# A helical minibinder against a strand surface of acetyl-CoA carboxylase

The binder covers a set of β-strands and their flanking loops on acetyl-CoA carboxylase from Lacticaseibacillus. This surface combines exposed hydrophobic side chains with polar and charged ones. The 69-residue minibinder meets it mainly through its second helix. All structures and binding effects described here are computed, and none is measured.

Target sequence: MDKIELSKYSQVIYARAQELFTKHRNTRYWLTVVNERYDQQFNFFFNIVPRGQRHKSIPLHTLERYSLPLLERTVAELRSVLPVTYEFVGFTGMTWPESGRVIQYRREFDE

Starting binder sequence: SMSKKEIKEELKRLAKKIKALEKEIDKLEKQLDKIKDKDSPEARHIQDMQFILMSRKFSAEQRYTRLAN

This is the structural model for those sequences.
């Protein structure tokens, strides 16, 4: 695995997202990371909403290593190659261990 | 390691779990359809619950596939 590009986890997620990212105009794409605390896993979903069509969430990959530092690095890698909005579900009250920033999740409508 | 009998029983359990999760996700989708403002706190809460359940379903499906091979 070439360290210049992405870790093996990020490569799988990116490859799956690329297959789904067709770059249609009037289509919204974003990624949701779910902290499944009961199963102790992080799951990645790719969201697709073409104009006038139903929202579809497609599972990409499970990060079975339940490590927040690993997740932080994986997300940072993905942001460099997949510049879409990232949402975080199930992380209420948590902070990123390396950066110290609060983990943002989908905001309620306002600020 | 798991015996053949234990694998068969676990596959049964996973299939039941997946089906139950699908049913709950569908119930939440119907609740979400009744909310006009999808950006409201109510709608976002339902969507977050759906993602939690979809995540559990995905994990169960992956385990099912690994054991079935």
């Amino acid at each position: 695995m070439d360290k210049i590009e992405l870790s093996k986890y990020s490569q799988v997620i990116y490859a799956r997202a690329q297959e789904l990212f067709t770059k249609h105009r009037n289509t919204r794409y974003w990624l949701t990371v779910v902290n499944e605390r009961y199963d102790q896993q992080f799951n990645f979903f790719f969201n697709i909403v073409p104009r006038g069509q139903r929202h579809k969430s497609i599972p990409l990959h499970t990060l079975e290593r339940y490590s927040l530092p690993l997740l932080e690095r994986t997300v940072a890698e993905l942001r460099s190659v997949l510049p879409v909005t990232y949402e975080f579900v199930g992380f209420t009250g948590m902070t990123w261990p390396e950066s110290g920033r609060v983990i943002q999740y989908r905001r309620e409508f306002d600020e | 390691s798991m015996s053949k009998k234990e694998i068969k029983e676990e596959l049964k359990r996973l299939a039941k779990k997946i089906k139950a999760l699908e049913k709950e996700i569908d119930k939440l989708e119907k609740q979400l359809d009744k909310i006009k403002d999808k950006d409201s706190p109510e709608a976002r809460h339902i969507q977050d619950m759906q993602f939690i359940l979809m995540s559990r379903k995905f994990s169960a499906e992956q385990r099912y596939t690994r054991l079935a091979n």

Each mutant is made from, and compared with, the parent sequence, meaning the best design up to that point.

## The far end of helix 2

The first mutant combines Ser59 to Tyr with Gln62 to Asn and is predicted to be advantageous. Binder Ser59 hydrogen-bonds to target Gln41 and Asn43, whereas the tyrosine lies against target Asp39 and Gln41. The shorter Asn62 gives up a hydrogen bond to target Thr62 and only grazes it. The binder also loses a hydrogen bond from Arg44 to the backbone of target Arg107 and a salt bridge from Arg66 to target Glu64.

The broad ring may cover enough surface to outweigh these losses, although neither mutation is tested alone. Both enter the parent sequence.

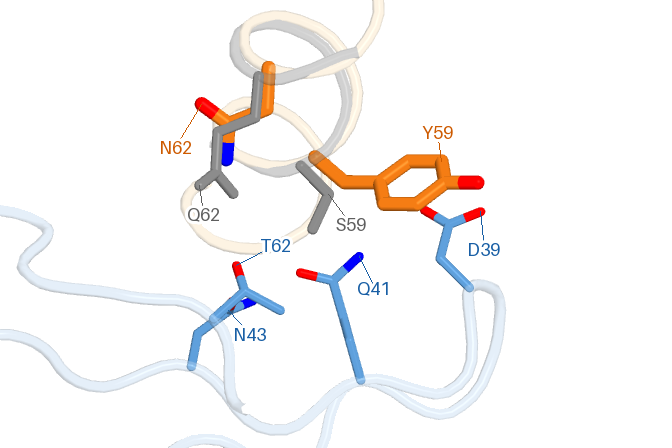
Ser59 to Tyr and Gln62 to Asn near target Asp39, Gln41, Asn43 and Thr62, with old side chains in gray, new ones in orange and target residues in blue. In every panel, a dashed line is a polar contact in that particular model; the description keeps to bonds found in a majority of the models.

## The middle of helix 2 and the central strands

Asp48 to Asn together with Ser55 to Asp is predicted to be severely damaging. The mutant has no reliable bound position, so its contacts are unknown. In the parent sequence, binder Asp48 touches target Val89 and hydrogen-bonds to target Tyr105. Binder Ser55 fits among target Val34, Glu36, Asn43 and Phe45, hydrogen-bonding to Asn43. A carboxylate there could be partly buried and repelled by Glu36, though Asn48 may also contribute.

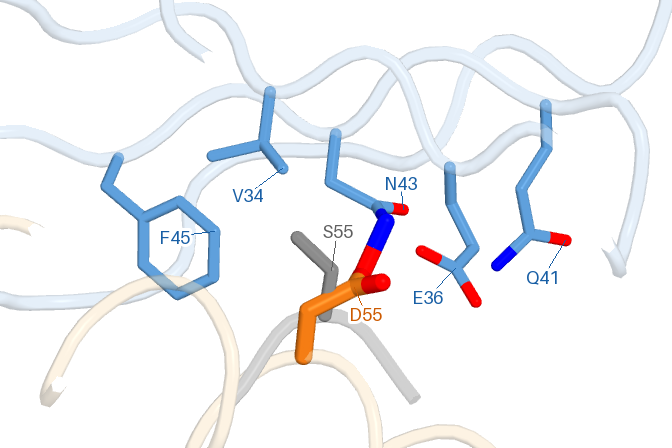
Ser55 to Asp beside target Val34, Glu36, Gln41, Asn43 and Phe45.

Pairing Asp48 to Glu with Met54 to Phe is also predicted to be highly damaging, and leaves the binder's placement uncertain. Glutamate keeps the charge of binder Asp48 but extends it beside target Val89 and Tyr105. Binder Met54 rests on target Phe45, where a rigid ring may fit less easily than a flexible chain. This mutant alone cannot separate the two effects.

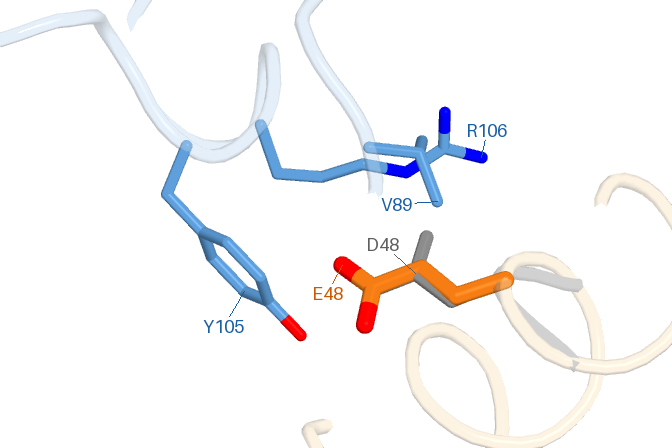
Asp48 to Glu, laid onto the earlier design's pose, with target Val89, Tyr105 and Arg106.

For Arg44 to Asp with Phe51 to Asn, the predicted damage is large, and no dependable complex emerges. Binder Arg44 sits near the like charges of target Arg106 and Arg107, so an acid there looks reasonable in isolation. Binder Phe51, however, spans target Thr32, Val34, Phe45, Ser57 and Val89. Leaving this largely hydrophobic patch to a small polar amide is the more plausible cause.

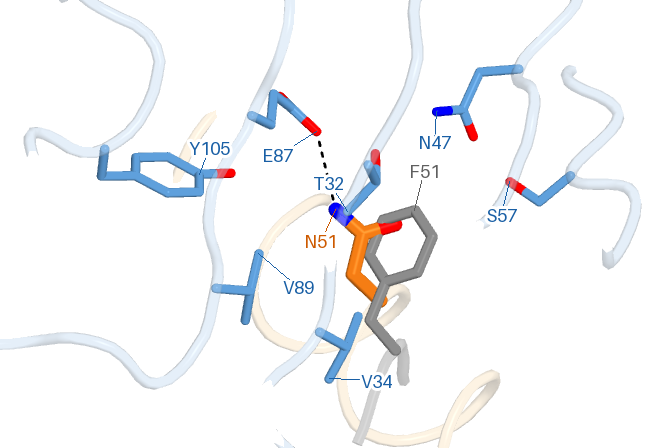
Phe51 to Asn among target Thr32, Val34, Asn47, Ser57, Glu87, Val89 and Tyr105.

On its own, Ser55 to His is predicted to be very damaging, and the binder no longer docks convincingly. The serine occupies a close space bounded by target Val34, Glu36, Asn43 and Phe45. An imidazole ring probably cannot fit there without lifting the helix, which agrees with the result for the mutant containing Asp55.

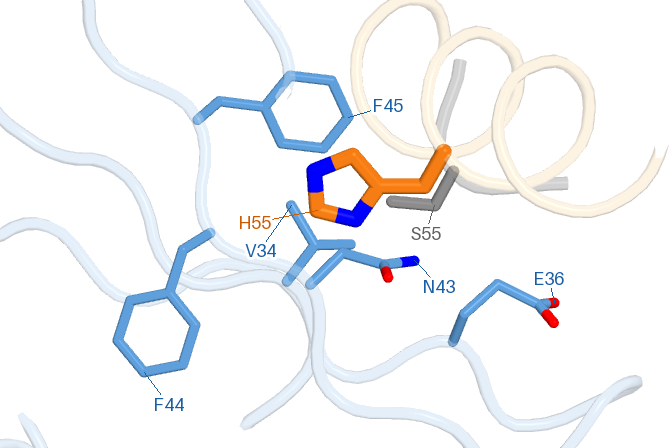
Ser55 to His, laid onto the earlier design's pose, with target Val34, Glu36, Asn43, Phe44 and Phe45.

## Helix 1 and the target's charged loops

Glu29 to Asn, in the binder's first helix, is predicted to be tolerated, with essentially no change. The glutamate forms a salt bridge with target Arg54, while the asparagine makes no lasting contact. Ion pairs at an interface edge compete with water and often contribute little, which may apply here. The parent sequence keeps Glu29.

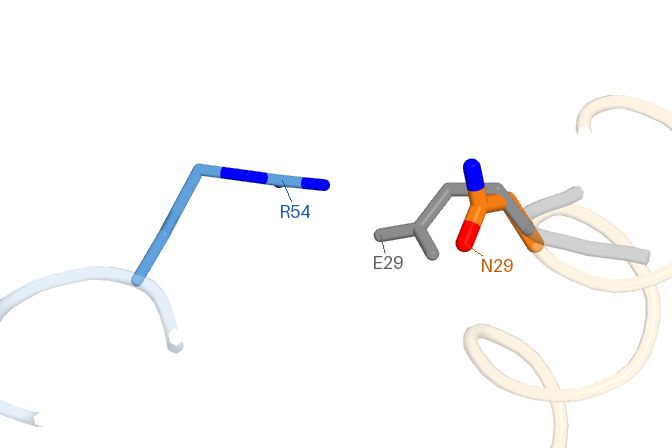
Glu29 to Asn opposite target Arg54.

Back on helix 2, the prediction for Arg56 to Asp is that it is strongly damaging. Binder Arg56 lies along target Glu36 and Tyr38. The aspartate loses that packing and places a negative charge close to target Glu36 and Asp39, so repulsion is a likely part of the penalty. A new contact between binder Arg44 and target Arg106 does not compensate.

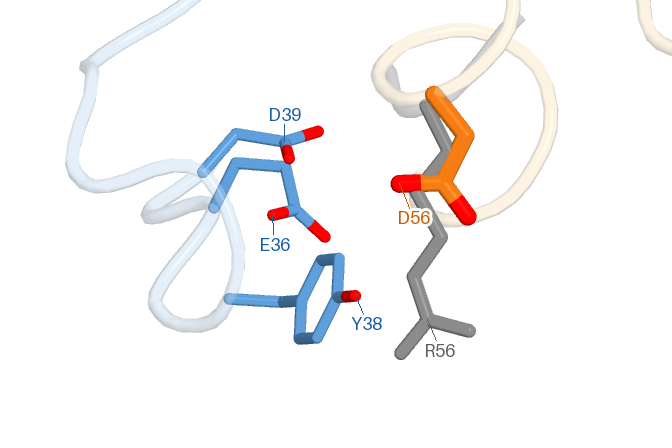
Arg56 to Asp near target Glu36, Tyr38 and Asp39.

Ser55 to His combined with Arg56 to Asn is predicted to be severely damaging, with no well-defined bound arrangement. The mutations replace both the serine that hydrogen-bonds to target Asn43 and the arginine that covers target Glu36 and Tyr38. Because histidine alone already has a large effect, this mutant says little about a neutral residue at binder position 56.

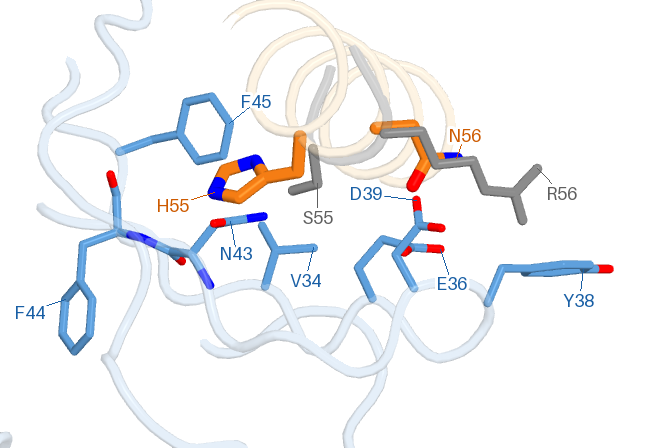
Ser55 to His and Arg56 to Asn, laid onto the earlier design's pose, with target Val34, Glu36, Tyr38, Asp39, Asn43, Phe44 and Phe45.

## Around target Phe45

The mutant carrying Met54 to Leu and Phe58 to Asn is predicted to be damaging. Binder Leu54 retains the methionine's contact with target Phe45. Binder Phe58 lies against target Pro59, Leu60 and His61, but the asparagine only brushes target Asn43 and Thr62. The loss of nonpolar contact at position 58 is a reasonable explanation, though the leucine may share responsibility.

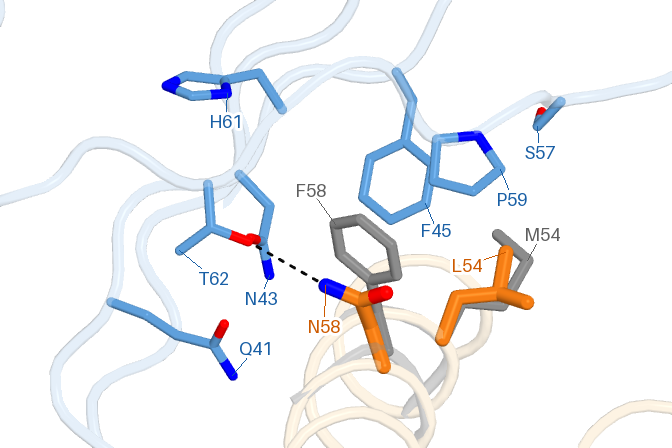
Phe58 to Asn and Met54 to Leu with target Gln41, Asn43, Phe45, Ser57, Pro59, His61 and Thr62.

Phe58 to Val is predicted to be advantageous. The valine leaves target Pro59, Leu60 and His61 and instead meets target Phe45. A compact hydrophobic side chain may let the helix settle against this ring, while the similarly small but polar asparagine makes no such contact. Val58 joins Tyr59 and Asn62 in the parent sequence.

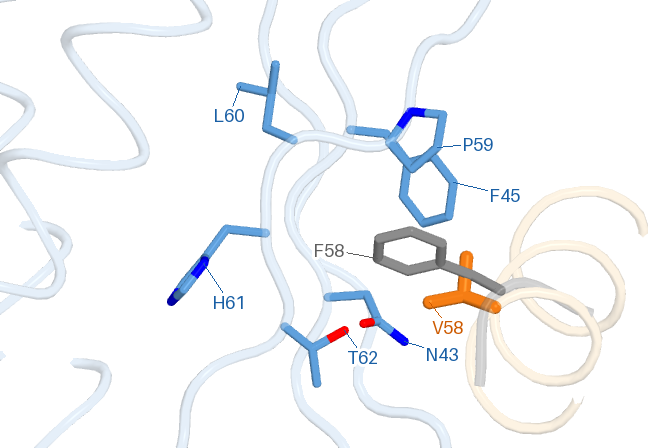
Phe58 to Val with target Asn43, Phe45, Pro59, Leu60, His61 and Thr62.

Changing Phe51 to Leu is predicted to be damaging. The leucine still reaches target Thr32, Val34 and Phe45, but not Ser57 or Val89. Binder Arg44 gains a contact with target Arg106, and binder Arg56 a salt bridge with target Glu36, without making up the difference. Hydrophobic character alone seems insufficient at position 51, where the breadth of the ring appears to matter.

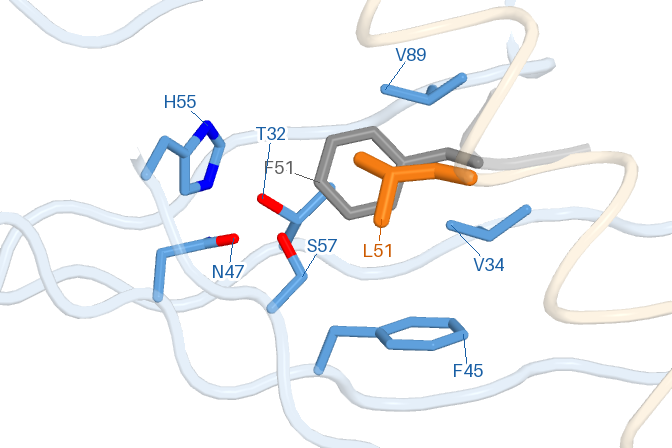
Phe51 to Leu among target Thr32, Val34, Phe45, Asn47, His55, Ser57 and Val89.

Phe51 to Ser with Met54 to Ile is predicted to be heavily damaging, and the binder cannot be placed with confidence. Both original residues touch target Phe45, and serine is far too small to cover the patch beneath binder Phe51. The isoleucine's share is unknown, but the result fits a trend in which mutants with a polar residue at position 51 fare worse than the leucine mutant.

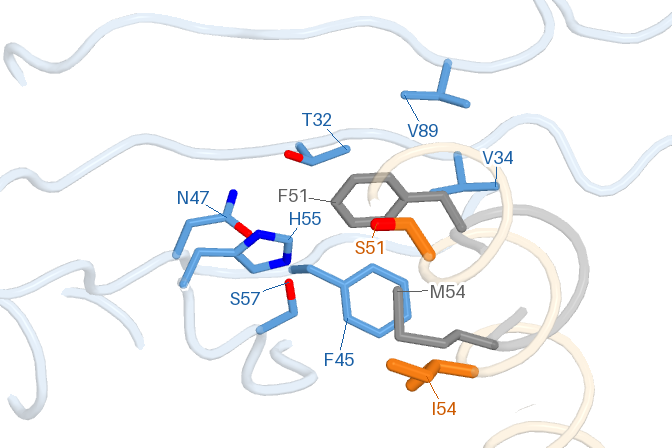
Phe51 to Ser and Met54 to Ile with target Thr32, Val34, Phe45, Asn47, His55, Ser57 and Val89.

## The flanks of the central patch

Together, Glu29 to Asn and Tyr59 to Lys are predicted to be damaging. Binder Asn29 again loses the salt bridge to target Arg54. The lysine stays against target Asp39 and Gln41, adding a salt bridge and a backbone hydrogen bond with Asp39. Binder Arg56 pairs with target Glu36, but binder Ser55 loses its hydrogen bond to target Asn43, and binder Arg44 approaches the like charge of target Arg107. Since Asn29 is tolerated in an earlier parent sequence, the lysine is the likelier cause, despite its complementary charge.

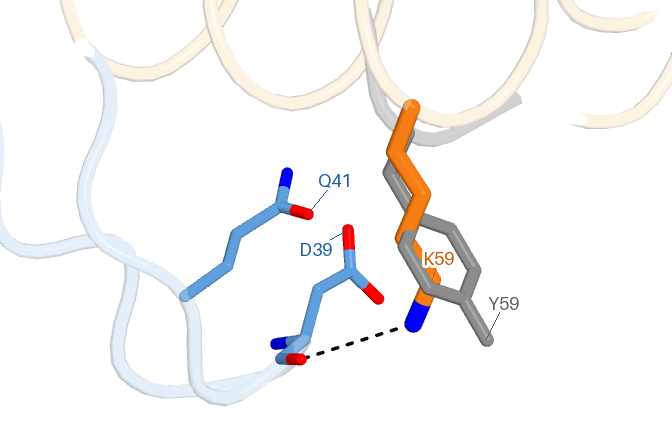
Tyr59 to Lys beside target Asp39 and Gln41.

Lys38 to Arg with Asp48 to Glu is predicted to be tolerated. Binder Lys38, in a loop, only skims target Arg107, and the arginine has no persistent contact. Binder Glu48 still touches target Val89 and Tyr105 but lacks the hydrogen bond to Tyr105, while binder Arg56 gains a salt bridge with target Asp39. With no net gain, neither mutation is retained.

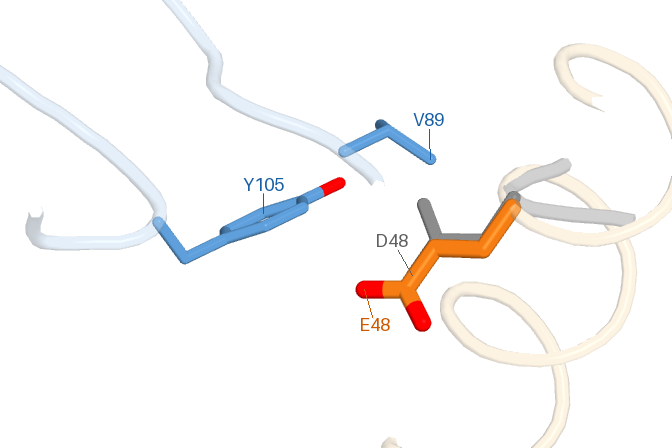
Asp48 to Glu with target Val89 and Tyr105.

Asp48 to Glu alone is likewise predicted to be neutral. Contact with target Val89 and Tyr105 persists without the hydrogen bond, suggesting that this bond is dispensable. The result also points to Phe54 as the problem in the earlier mutant with Glu48, although the parent sequence has since changed. Asp48 remains in place.

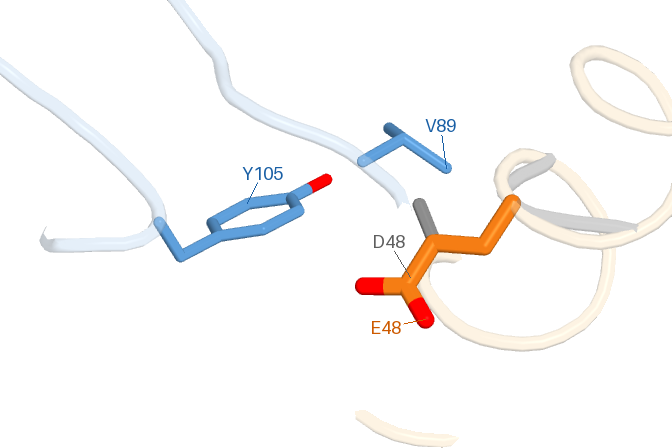
Asp48 to Glu as a single mutation beside target Val89 and Tyr105.

The single mutation Tyr59 to Gln is predicted to be damaging. Glutamine touches the same target residues, Asp39 and Gln41, but neighboring contacts shift. Binder Ile52 leaves target Val89, binder Ser55 loses its hydrogen bond to target Asn43, and binder Arg56 leaves target Tyr38. Salt bridges form from binder Arg56 and Arg66 to target Glu36 and Glu64, respectively, without offsetting the loss. The tyrosine ring may help seat the helix as a whole.

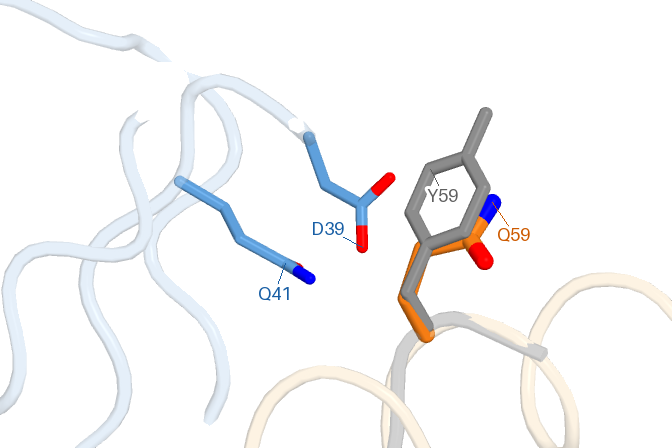
Tyr59 to Gln beside target Asp39 and Gln41.

Ile52 to Leu with Tyr59 to Met is predicted to be damaging as well. Binder Leu52 keeps the contact with target Val89, and binder Met59 those with target Asp39 and Gln41. Binder Arg56 again trades contact with target Tyr38 for a salt bridge to target Glu36. These small differences do not fully explain the outcome or assign it to either mutation, though it is consistent with a preference for tyrosine over flexible chains at position 59.

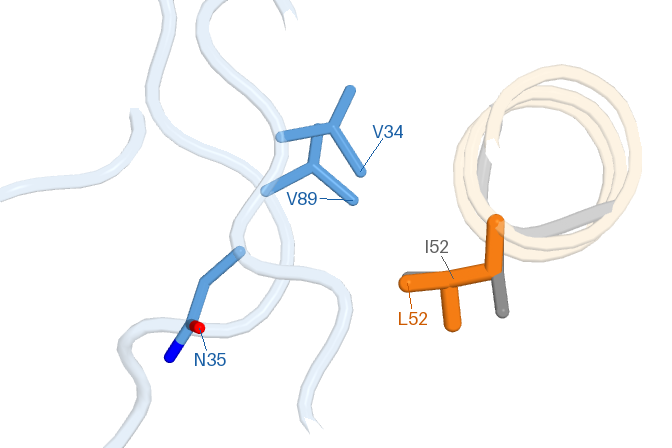
Ile52 to Leu near target Val34, Asn35 and Val89.

## The resulting interface

The best design carries Phe58 to Val, Ser59 to Tyr and Gln62 to Asn. It is predicted to be far better than the starting binder, and its interface is modelled with confidence. Alongside the central packing, binder Glu29 and Asp33 form salt bridges with target Arg54, and binder Gln47 hydrogen-bonds to target Arg107.

Final binder sequence: SMSKKEIKEELKRLAKKIKALEKEIDKLEKQLDKIKDKDSPEARHIQDMQFILMSRKVYAENRYTRLAN

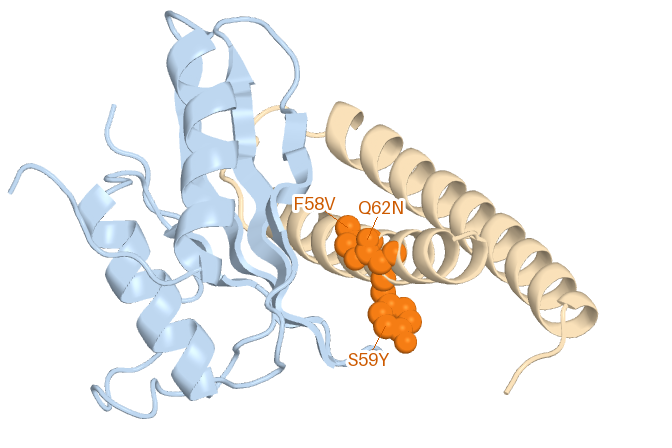
The whole final complex, with the target in pale blue, the binder in pale orange and side chains that differ from the start as orange spheres.

The predictions favor a helix that covers the hydrophobic patch around target Val34, Phe45 and Val89. On the binder, this means a broad aromatic ring at position 51, supported by Ile52, Met54 and a compact hydrophobic residue such as valine at 58. Position 55 suits a small serine that can hydrogen-bond to target Asn43. Toward the acidic loop, the preferred residues are arginine at 56, along target Glu36 and Tyr38, and tyrosine at 59, against target Asp39 and Gln41. Binder positions 29, 38 and 48 accept some conservative or neutral polar replacements.

The predictions disfavor smaller or polar residues at binder position 51, bulk at 55, negative charge near target Glu36 and Asp39, and probably a ring at 54. Extra salt bridges do not appear to make up for well-fitted packing on this surface.